User: Which surface of the target does this small binder cover? The target is a GntR family transcriptional regulator from Trebonia sp., possibly just one domain of it.

Target: MADNGTSHMQIDYESGEKVYLQIARIIRDRIISGELPVGAQIPSGNQMKQEWGVNRLTGAQAVEELRKVGLVVTRPGVGTFVAAMPALQAVVMRPGDRVISRMPTEEERVRLGTGYLTPVLVITRSDGRVEQYNAAVTVCQSQRLAQHAGPA

Starting binder: MIDLSEYNLEILDDPRYPNSDYFDPNKPKWGQPLELDISEDATEEELDIYLEVFQYVQRLLFRARQ

Predicted complex (target, then binder):
């Protein structure tokens, strides 16, 4: 973490939030900020124990949350790495569309495979079609921006 | 304070706060639903701005622990 002194870098055992979710959030923020670039290995279970004092199971649960949202991939026997795609998938928005960002229902969480920290984007297109995306890994773009580079 | 109506944004779900058109980046309430309703007449430049502000506010609403 390049930012200093924030509570986001510490585990809060009294918050009621599951420890593995706090770890997943810290690592996600490092991925999004670029501190952990595409292809970088995320902290091993031993490194998580050294940094946060957690056991291997808790670390594995944190990694699983990151995998569910597509931010990491695991190579058996080698490690877990920041995913090249679709860490930031682009969705084209057009005039007449509507988007809502909100926490998913339990049914949506099960159907979309999202974790507890993952909001959903609900897009209603001008023709009435409804699309849902994992907001943690989705960027909404205009047609103009989508033509330039797509997801990095 | 951000005037959400300037960007066609609305935070839903809290009728007890009649100034829902304003968003304080220093005091987000985690998990509040955020809506962007894009006019059929929006230009590409307007759309870029609306989406930028939407995603900025969305990140604040869903990064804070509550």

Expert: It covers an exposed strand edge, around target Asp97 to Arg102, and the adjoining surface near target Met93, Leu121 and Cys140. A binder strand pairs with that edge, and a binder helix lies alongside. The structures are computed, and every statement about binding comes from prediction rather than measurement. Each trial is compared with the template, the best design so far.

User: Trial 1 changes proline 33 to methionine, leucine 36 to glutamate and arginine 59 to glutamate. What do those positions touch?

Expert: Pro33 rests on target Arg102, Leu36 packs against target Val99 and pairs with its backbone, and Arg59 grazes target Ile32. The variant is predicted to bind far worse, with no reliable placement on the target. A charge beside a hydrophobic valine is a plausible cause, but the substitutions cannot be separated here.

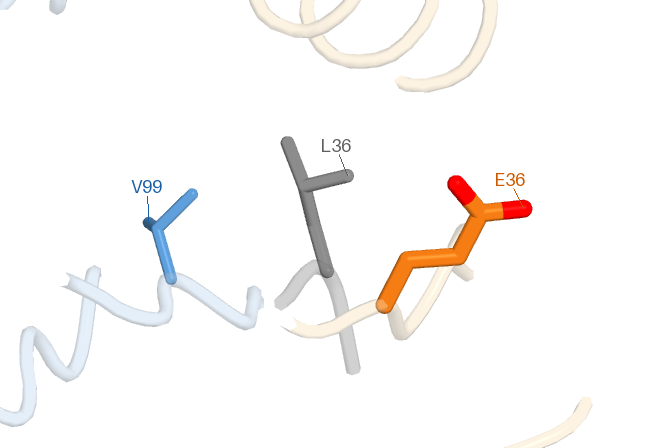
Leucine 36 to glutamate beside target Val99, with the old side chain gray, the new one orange and target residues blue. Dashes in these pictures mark polar contacts in a single prediction; the discussion ignores those that don't recur across predictions.

User: Trial 2 changes glutamine 66 to arginine, at the binder's tail, where the glutamine has no lasting target contact.

Expert: Predicted binding is about the same. The arginine finds no steady partner either, which probably explains the indifference, although binder Gln58 now packs on target Ser101. The template stays.

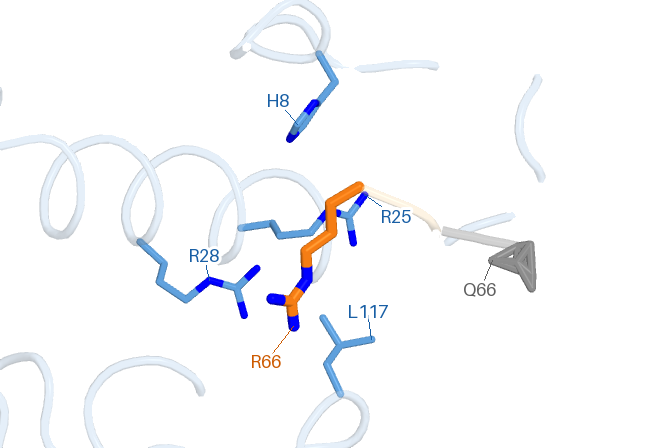
Glutamine 66 to arginine near target Arg25 and Arg28, with the old binder laid onto the new pose.

User: What about trial 3, with leucine 36 to alanine, leucine 47 to lysine and arginine 63 to lysine?

Expert: Leu36 sits on target Val99, helix residue Leu47 lies against target Arg94 and Ser142, and Arg63 forms a salt bridge with target Asp29. This combination is predicted to bind far worse, and no dependable complex emerges. Alanine may leave a cavity, and Lys47 may be repelled by target Arg94, but neither is tested alone.

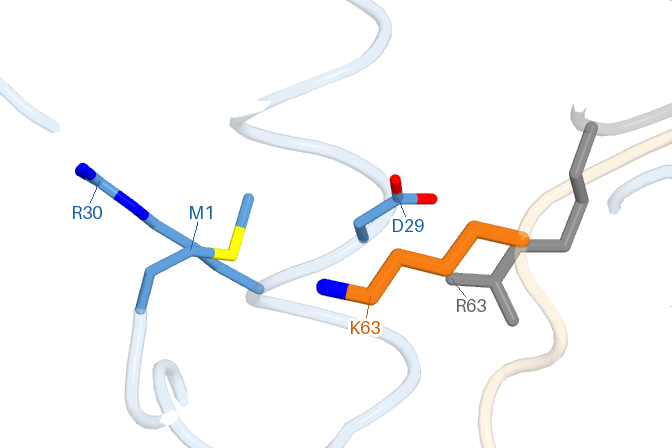
Arginine 63 to lysine near target Asp29 and Arg30, with the variant laid onto the template's pose.

User: Trial 4 changes leucine 34 to glutamine, glutamate 35 to tyrosine and leucine 36 to tyrosine, all in the pairing strand.

Expert: Leu34 pairs with the backbone of target Ser101, Glu35 touches target Ile100 and forms a salt bridge with target Arg98, and Leu36 covers target Val99. The result is predicted to bind far worse, and its position is uncertain. Losing the charge pair or crowding the valine could each disturb the strand.

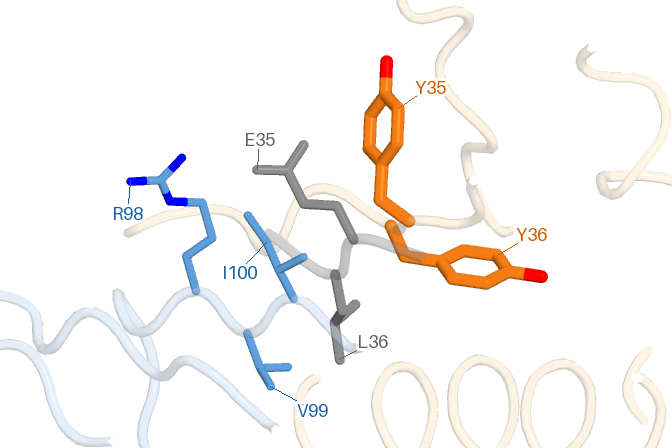
Glutamate 35 to tyrosine and leucine 36 to tyrosine, laid onto the template's pose beside target Arg98, Val99 and Ile100.

User: In trial 5, the substitution is glutamate 40 to proline. That loop glutamate only brushes target Pro95 and Gly96.

Expert: The proline version is predicted to bind worse. Pro40 packs on target Gly96 and binder Gln58 on target Ser101, but the binder shifts position. Proline restricts the backbone, which might strain this loop, though the contacts themselves do not explain the loss.

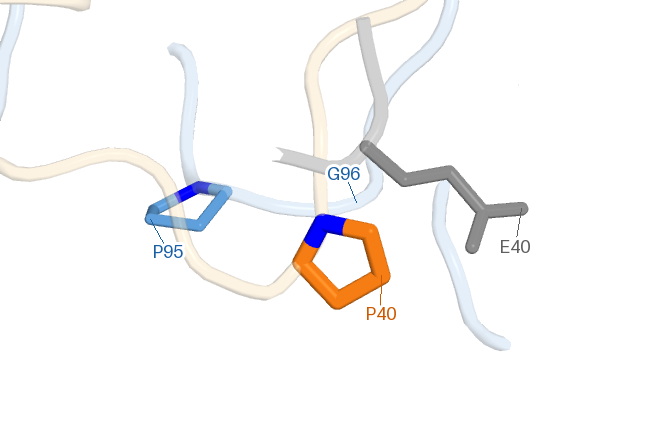
Glutamate 40 to proline near target Pro95 and Gly96, with the old binder laid onto the new pose.

User: And trial 6, isoleucine 11 to proline? Ile11 sits in the binder's first strand, with no steady target contact.

Expert: It is predicted to bind about as well as the template. Pro11 also stays clear of the target. Proline often disrupts strands, but any such effect seems to spare this interface. The substitution is not kept.

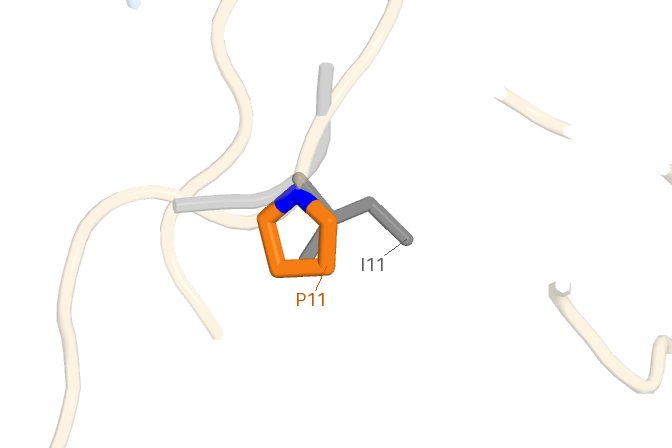
Isoleucine 11 to proline, with no target residue close enough to draw.

User: Trial 7 combines glycine 31 to glutamine, glutamine 58 to methionine and phenylalanine 62 to arginine.

Expert: Gly31 skims target Met103, Gln58 hydrogen-bonds to target Ser101, and Phe62 nestles among target Ser101, Arg102, Met103 and Pro119. Together, the substitutions are predicted to bind worse. Gln31 still only skims, Met58 packs on the serine without the hydrogen bond, and Arg62 merely grazes the proline. The binder moves, and its Trp30 leaves target Met103. Losing the aromatic packing is a likely contributor, though it is not isolated.

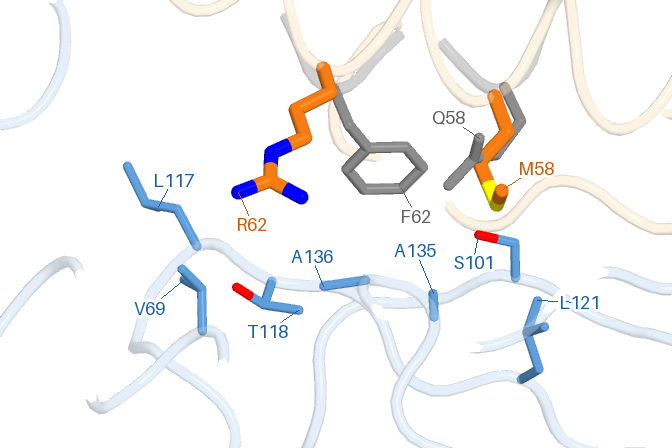
Phenylalanine 62 to arginine and glutamine 58 to methionine, near target Ser101, Leu121 and Ala136.

User: Trial 8 is leucine 36 to glutamate by itself, replacing the side chain that packs on target Val99.

Expert: This variant is predicted to bind far worse, with no trustworthy pose. The substitution alone is therefore enough to produce a loss like that of trial 1. Glutamate probably pays heavily for giving up water against a nonpolar surface. The alanine and tyrosine variants hint that size matters too, but they carry other changes.

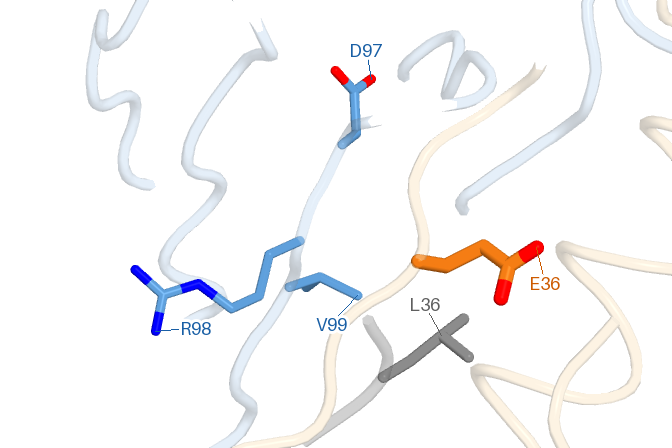
Leucine 36 to glutamate, laid onto the template's pose beside target Asp97, Arg98 and Val99.

User: How does trial 9 fare, with leucine 34 to histidine, alanine 42 to leucine and arginine 65 to asparagine?

Expert: Leu34 pairs with target Ser101 through its backbone, while Ala42 lightly touches target Pro95 and Arg65 brushes target Glu17. The design is predicted to bind far worse. His34 keeps the pairing, Leu42 stays peripheral and Asn65 has no steady partner. Binder Ser39 loses its backbone bond to target Gly96, while binder Pro33 and Gln58 gain packing. These modest changes do not explain so large a drop.

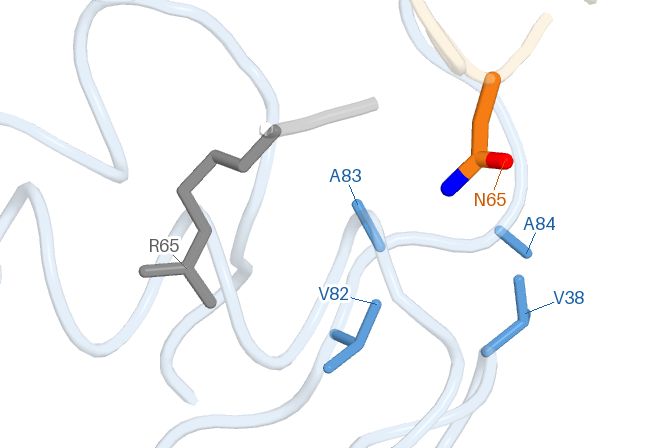
Arginine 65 to asparagine near target Val82, Ala83 and Ala84, with the old binder laid onto the new pose.

User: Trial 10 has leucine 34 to isoleucine, aspartate 37 to isoleucine and glutamate 40 to proline.

Expert: Leu34 pairs with target Ser101, Asp37 leans on target Arg98, and Glu40 grazes target Pro95 and Gly96. Predicted binding is essentially unchanged, so the template stays. Both isoleucines keep those contacts and Pro40 packs on target Gly96, though binder Glu35 stops packing on target Arg98. Isoleucine suits strands, which may offset the cost of the proline seen in trial 5.

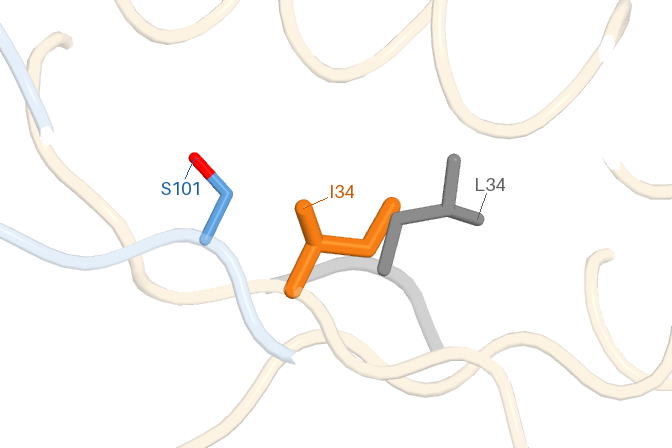
Leucine 34 to isoleucine beside target Ser101.

User: Trial 11 brings tryptophan 30 to glutamate, serine 39 to proline and glutamine 66 to arginine.

Expert: Trp30 packs on target Met103, Ser39 makes a backbone bond with target Gly96, and Gln66 has no regular partner. This design is predicted to bind better and becomes the template, carrying all three substitutions forward.

Glu30 forms a salt bridge with target Arg28, Pro39 keeps the backbone bond, and Arg66 packs on target Met85 and Leu88. Binder Arg63 settles on target Arg28 and binder Arg65 on target Leu71, while binder Asp37 loosens from target Arg98. The new charge pair and better seated tail probably help. No substitution can take sole credit, and Arg66 alone makes no appreciable difference in trial 2.

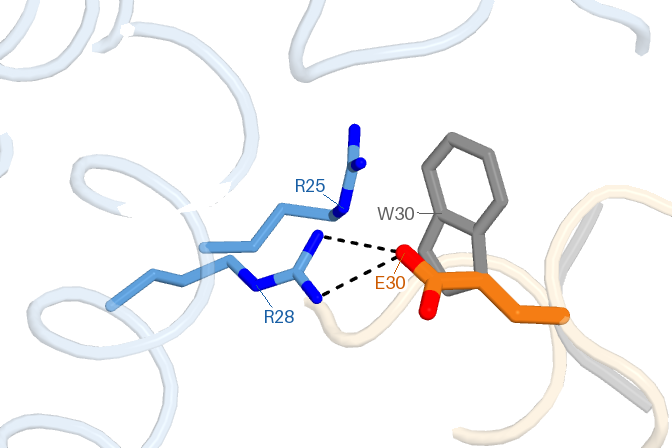
Tryptophan 30 to glutamate near target Arg25 and Arg28, with the old binder laid onto the new pose.

User: Trial 12 changes arginine 63 to glycine. The arginine now packs against target Arg28, close to a like charge.

Expert: With glycine, the design is predicted to bind worse. Gly63 only brushes target Arg28 and Ile32, and binder Arg65 loses its packing on target Met85, although binder Gln58 gains some on target Ser101. Arginines can stack despite their charges, and that support may outweigh the repulsion. Glycine may also make the tail too flexible.

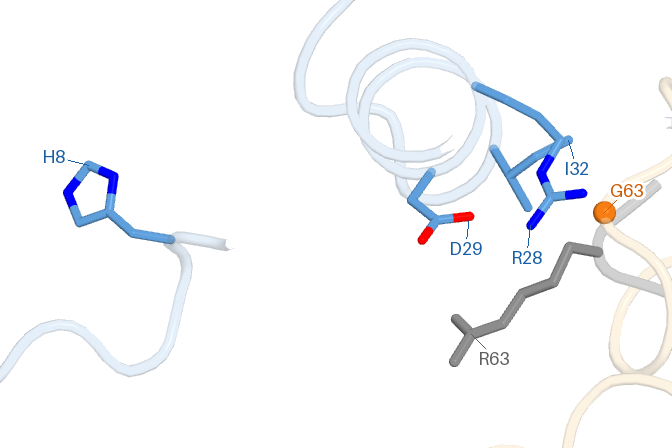
Arginine 63 to glycine near target Arg28, Asp29 and Ile32.

User: Trial 13 alters the helix: aspartate 48 to glutamate, leucine 51 to asparagine and phenylalanine 54 to tyrosine.

Expert: Asp48 hydrogen-bonds to target Ser142, forms a salt bridge with target Arg144 and touches target Leu145. Leu51 packs on target Met93, Cys140 and Gln141, and Phe54 on target Val99, Ser101 and Leu121. The variant is predicted to bind far worse and has no convincing placement. Adding polar groups to a largely hydrophobic face is a likely cause, though the longer acid could also fit poorly.

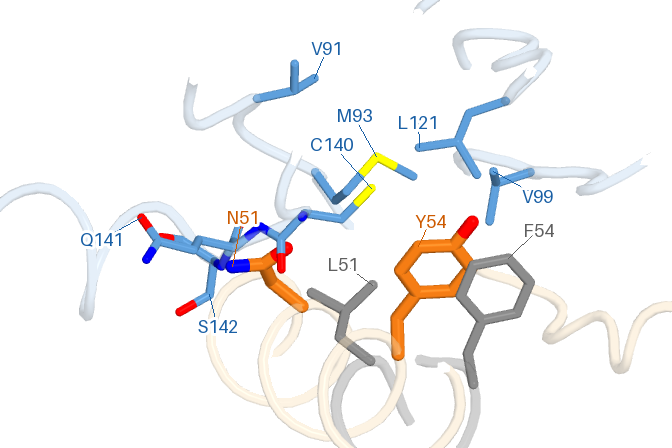
Leucine 51 to asparagine and phenylalanine 54 to tyrosine, laid onto the template's pose near target Met93, Val99, Leu121 and Cys140.

User: Trial 14 is alanine 64 to leucine, in the tail, where the alanine just reaches target Ile32.

Expert: The leucine version is predicted to bind better and becomes the template. Leu64 packs on target Pro119 and Ala136, apparently filling a nonpolar space that alanine cannot. Binder Arg66 gains hydrogen bonds to the backbone of target Ala135 and Thr138, and binder Gln58 packs on target Ser101. The leucine may thus steady its neighbors as well.

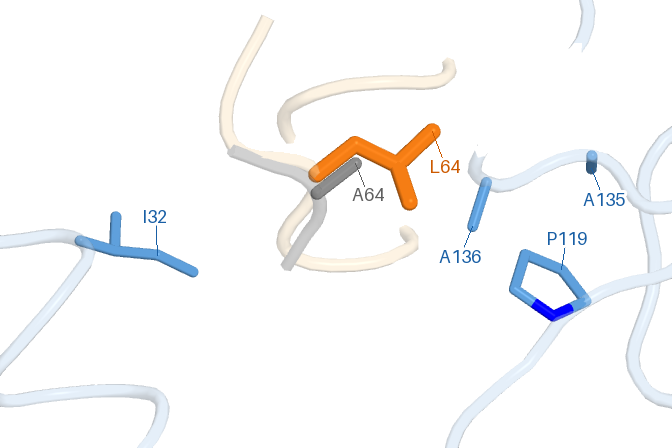
Alanine 64 to leucine among target Ile32, Pro119, Ala135 and Ala136.

User: What happens in trial 15, with glutamine 32 to leucine, proline 33 to glutamine and arginine 65 to proline?

Expert: Gln32 grazes target Ser101, and Pro33 rests on target Arg102. Arg65 packs on target Leu71 and Met85 and hydrogen-bonds to the backbone of target Ala83 and Ala84. This set is predicted to bind worse.

Leu32 remains marginal, Gln33 keeps its predecessor's contact, and Pro65 retains only target Leu71. Binder Glu30 loses its salt bridge, and binder Leu64 and Arg66 each lose part of their hold, despite new contacts from binder Arg16. Proline cannot donate hydrogen bonds, so a loosened tail is a reasonable suspect.

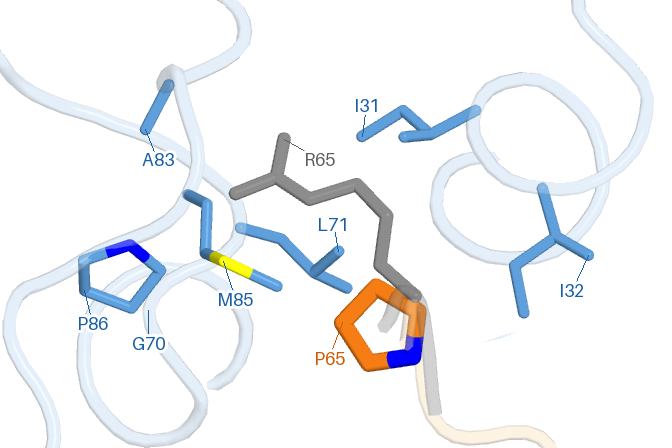
Arginine 65 to proline near target Leu71, Ala83 and Met85.

User: Trial 16 makes aspartate 37 to asparagine, leucine 64 to alanine and arginine 66 to glutamine.

Expert: Asp37 lightly touches target Asp97 and Arg98, and Leu64 sits on target Pro119 and Ala136. Arg66 packs on target Leu88 and Val139 and bonds to the backbone of target Ala135 and Thr138. The outcome is a design predicted to bind far worse.

Asn37 packs on target Arg98, but Ala64 has no steady contact and Gln66 drifts toward target Met9, Glu17 and Arg25. Binder Glu30 and Arg63 both lose target Arg28. The tail seems to come unmoored, consistent with trial 14, although each substitution's share is unknown.

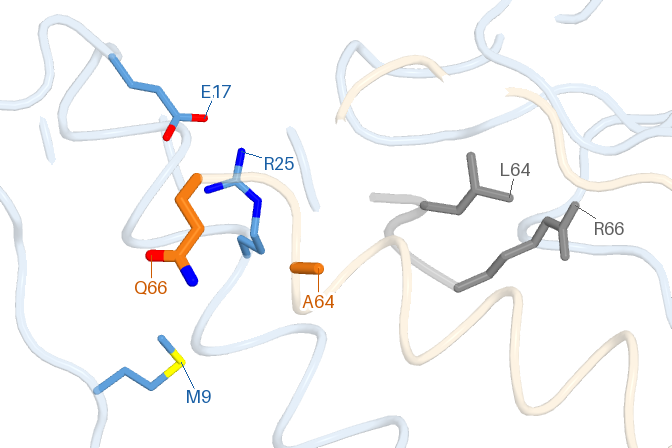
Arginine 66 to glutamine and leucine 64 to alanine near target Met9, Glu17 and Arg25, with the old binder laid onto the new pose.

User: Trial 17 applies isoleucine 11 to proline to the current template. Ile11 still has no steady target contact.

Expert: This time it is predicted to bind worse. Pro11 remains away from the target, while binder Tyr17 gains packing on target Arg102 and Thr105, and binder Pro18 on target Met103. Those contacts do not explain the decline. Comparison with trial 6 suggests that the effect depends on the rest of the binder.

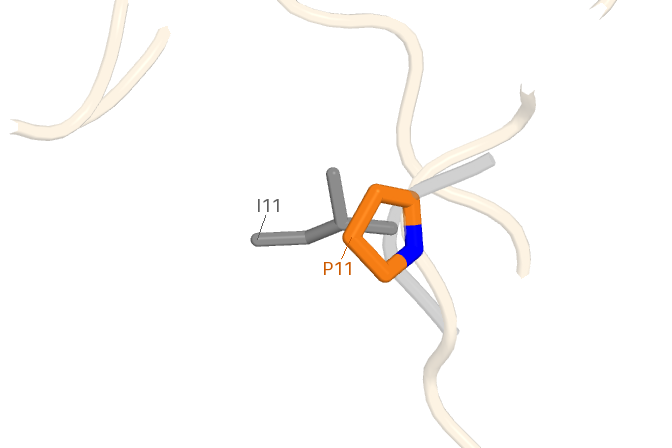
Isoleucine 11 to proline, with no target residue near enough to show.

User: Trial 18 changes phenylalanine 54 to aspartate. The ring packs against target Val99 and Leu121.

Expert: Aspartate here is predicted to bind far worse. Asp54 hardly reaches target Ser101. Binder Ile38 loses target Pro95, and binder Pro39 and Arg65 lose hydrogen bonds to target Gly96 and Ala84, respectively. A short, charged side chain probably leaves the hydrophobic patch unfilled, loosening distant contacts too.

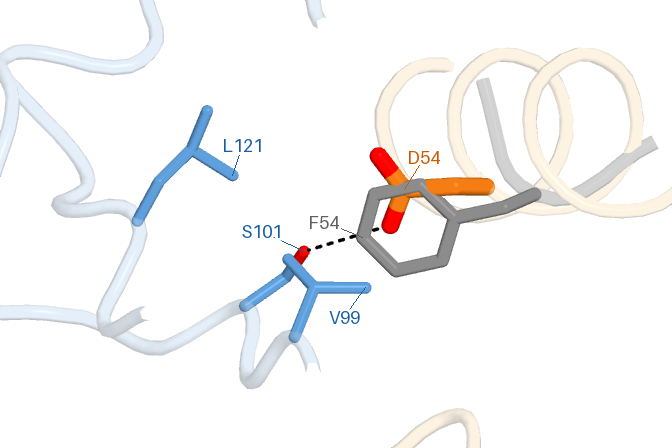
Phenylalanine 54 to aspartate near target Val99, Ser101 and Leu121.

User: Which design is best overall, and what does this target want?

Expert: The template from trial 14 is best, and is predicted to bind far better than the start, with a confidently modelled interface. It carries tryptophan 30 to glutamate, serine 39 to proline, alanine 64 to leucine and glutamine 66 to arginine.

Final binder: MIDLSEYNLEILDDPRYPNSDYFDPNKPKEGQPLELDIPEDATEEELDIYLEVFQYVQRLLFRLRR

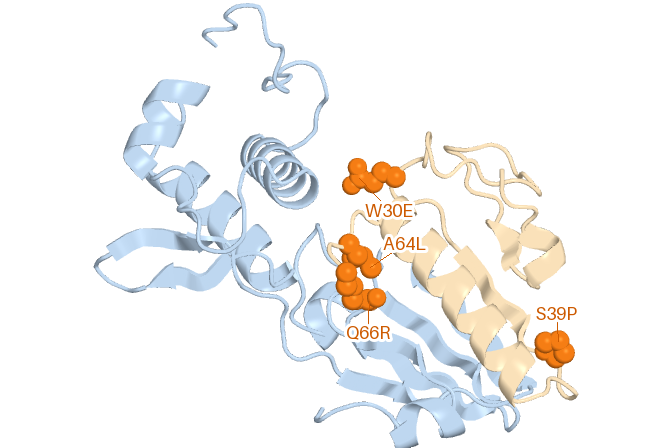
The whole final complex, with the target pale blue, the binder pale orange and side chains that differ from the start as orange spheres.

The predictions favor a binder strand paired along target Gly96 to Ser101, backed by hydrophobic side chains. The clearest cases are binder Leu36 on target Val99, Phe54 on target Val99 and Leu121, and Leu64 on target Pro119 and Ala136. Binder Leu47, Leu51 and Phe62 extend that packing, though they are tested only in combinations.

Around this core, the favored design sets binder Glu30, Glu35 and Asp48 against target Arg28, Arg98 and Arg144, respectively, and Gln58 against target Ser101. Its tail uses Arg63 for packing, and Arg65 and Arg66 for both packing and hydrogen bonds to the target's backbone.

The predictions disfavor acids at binder positions 36 and 54, glycine at 63 and alanine at 64. Proline calls for caution at 11, 40 and 65, although the best design accommodates it at 39.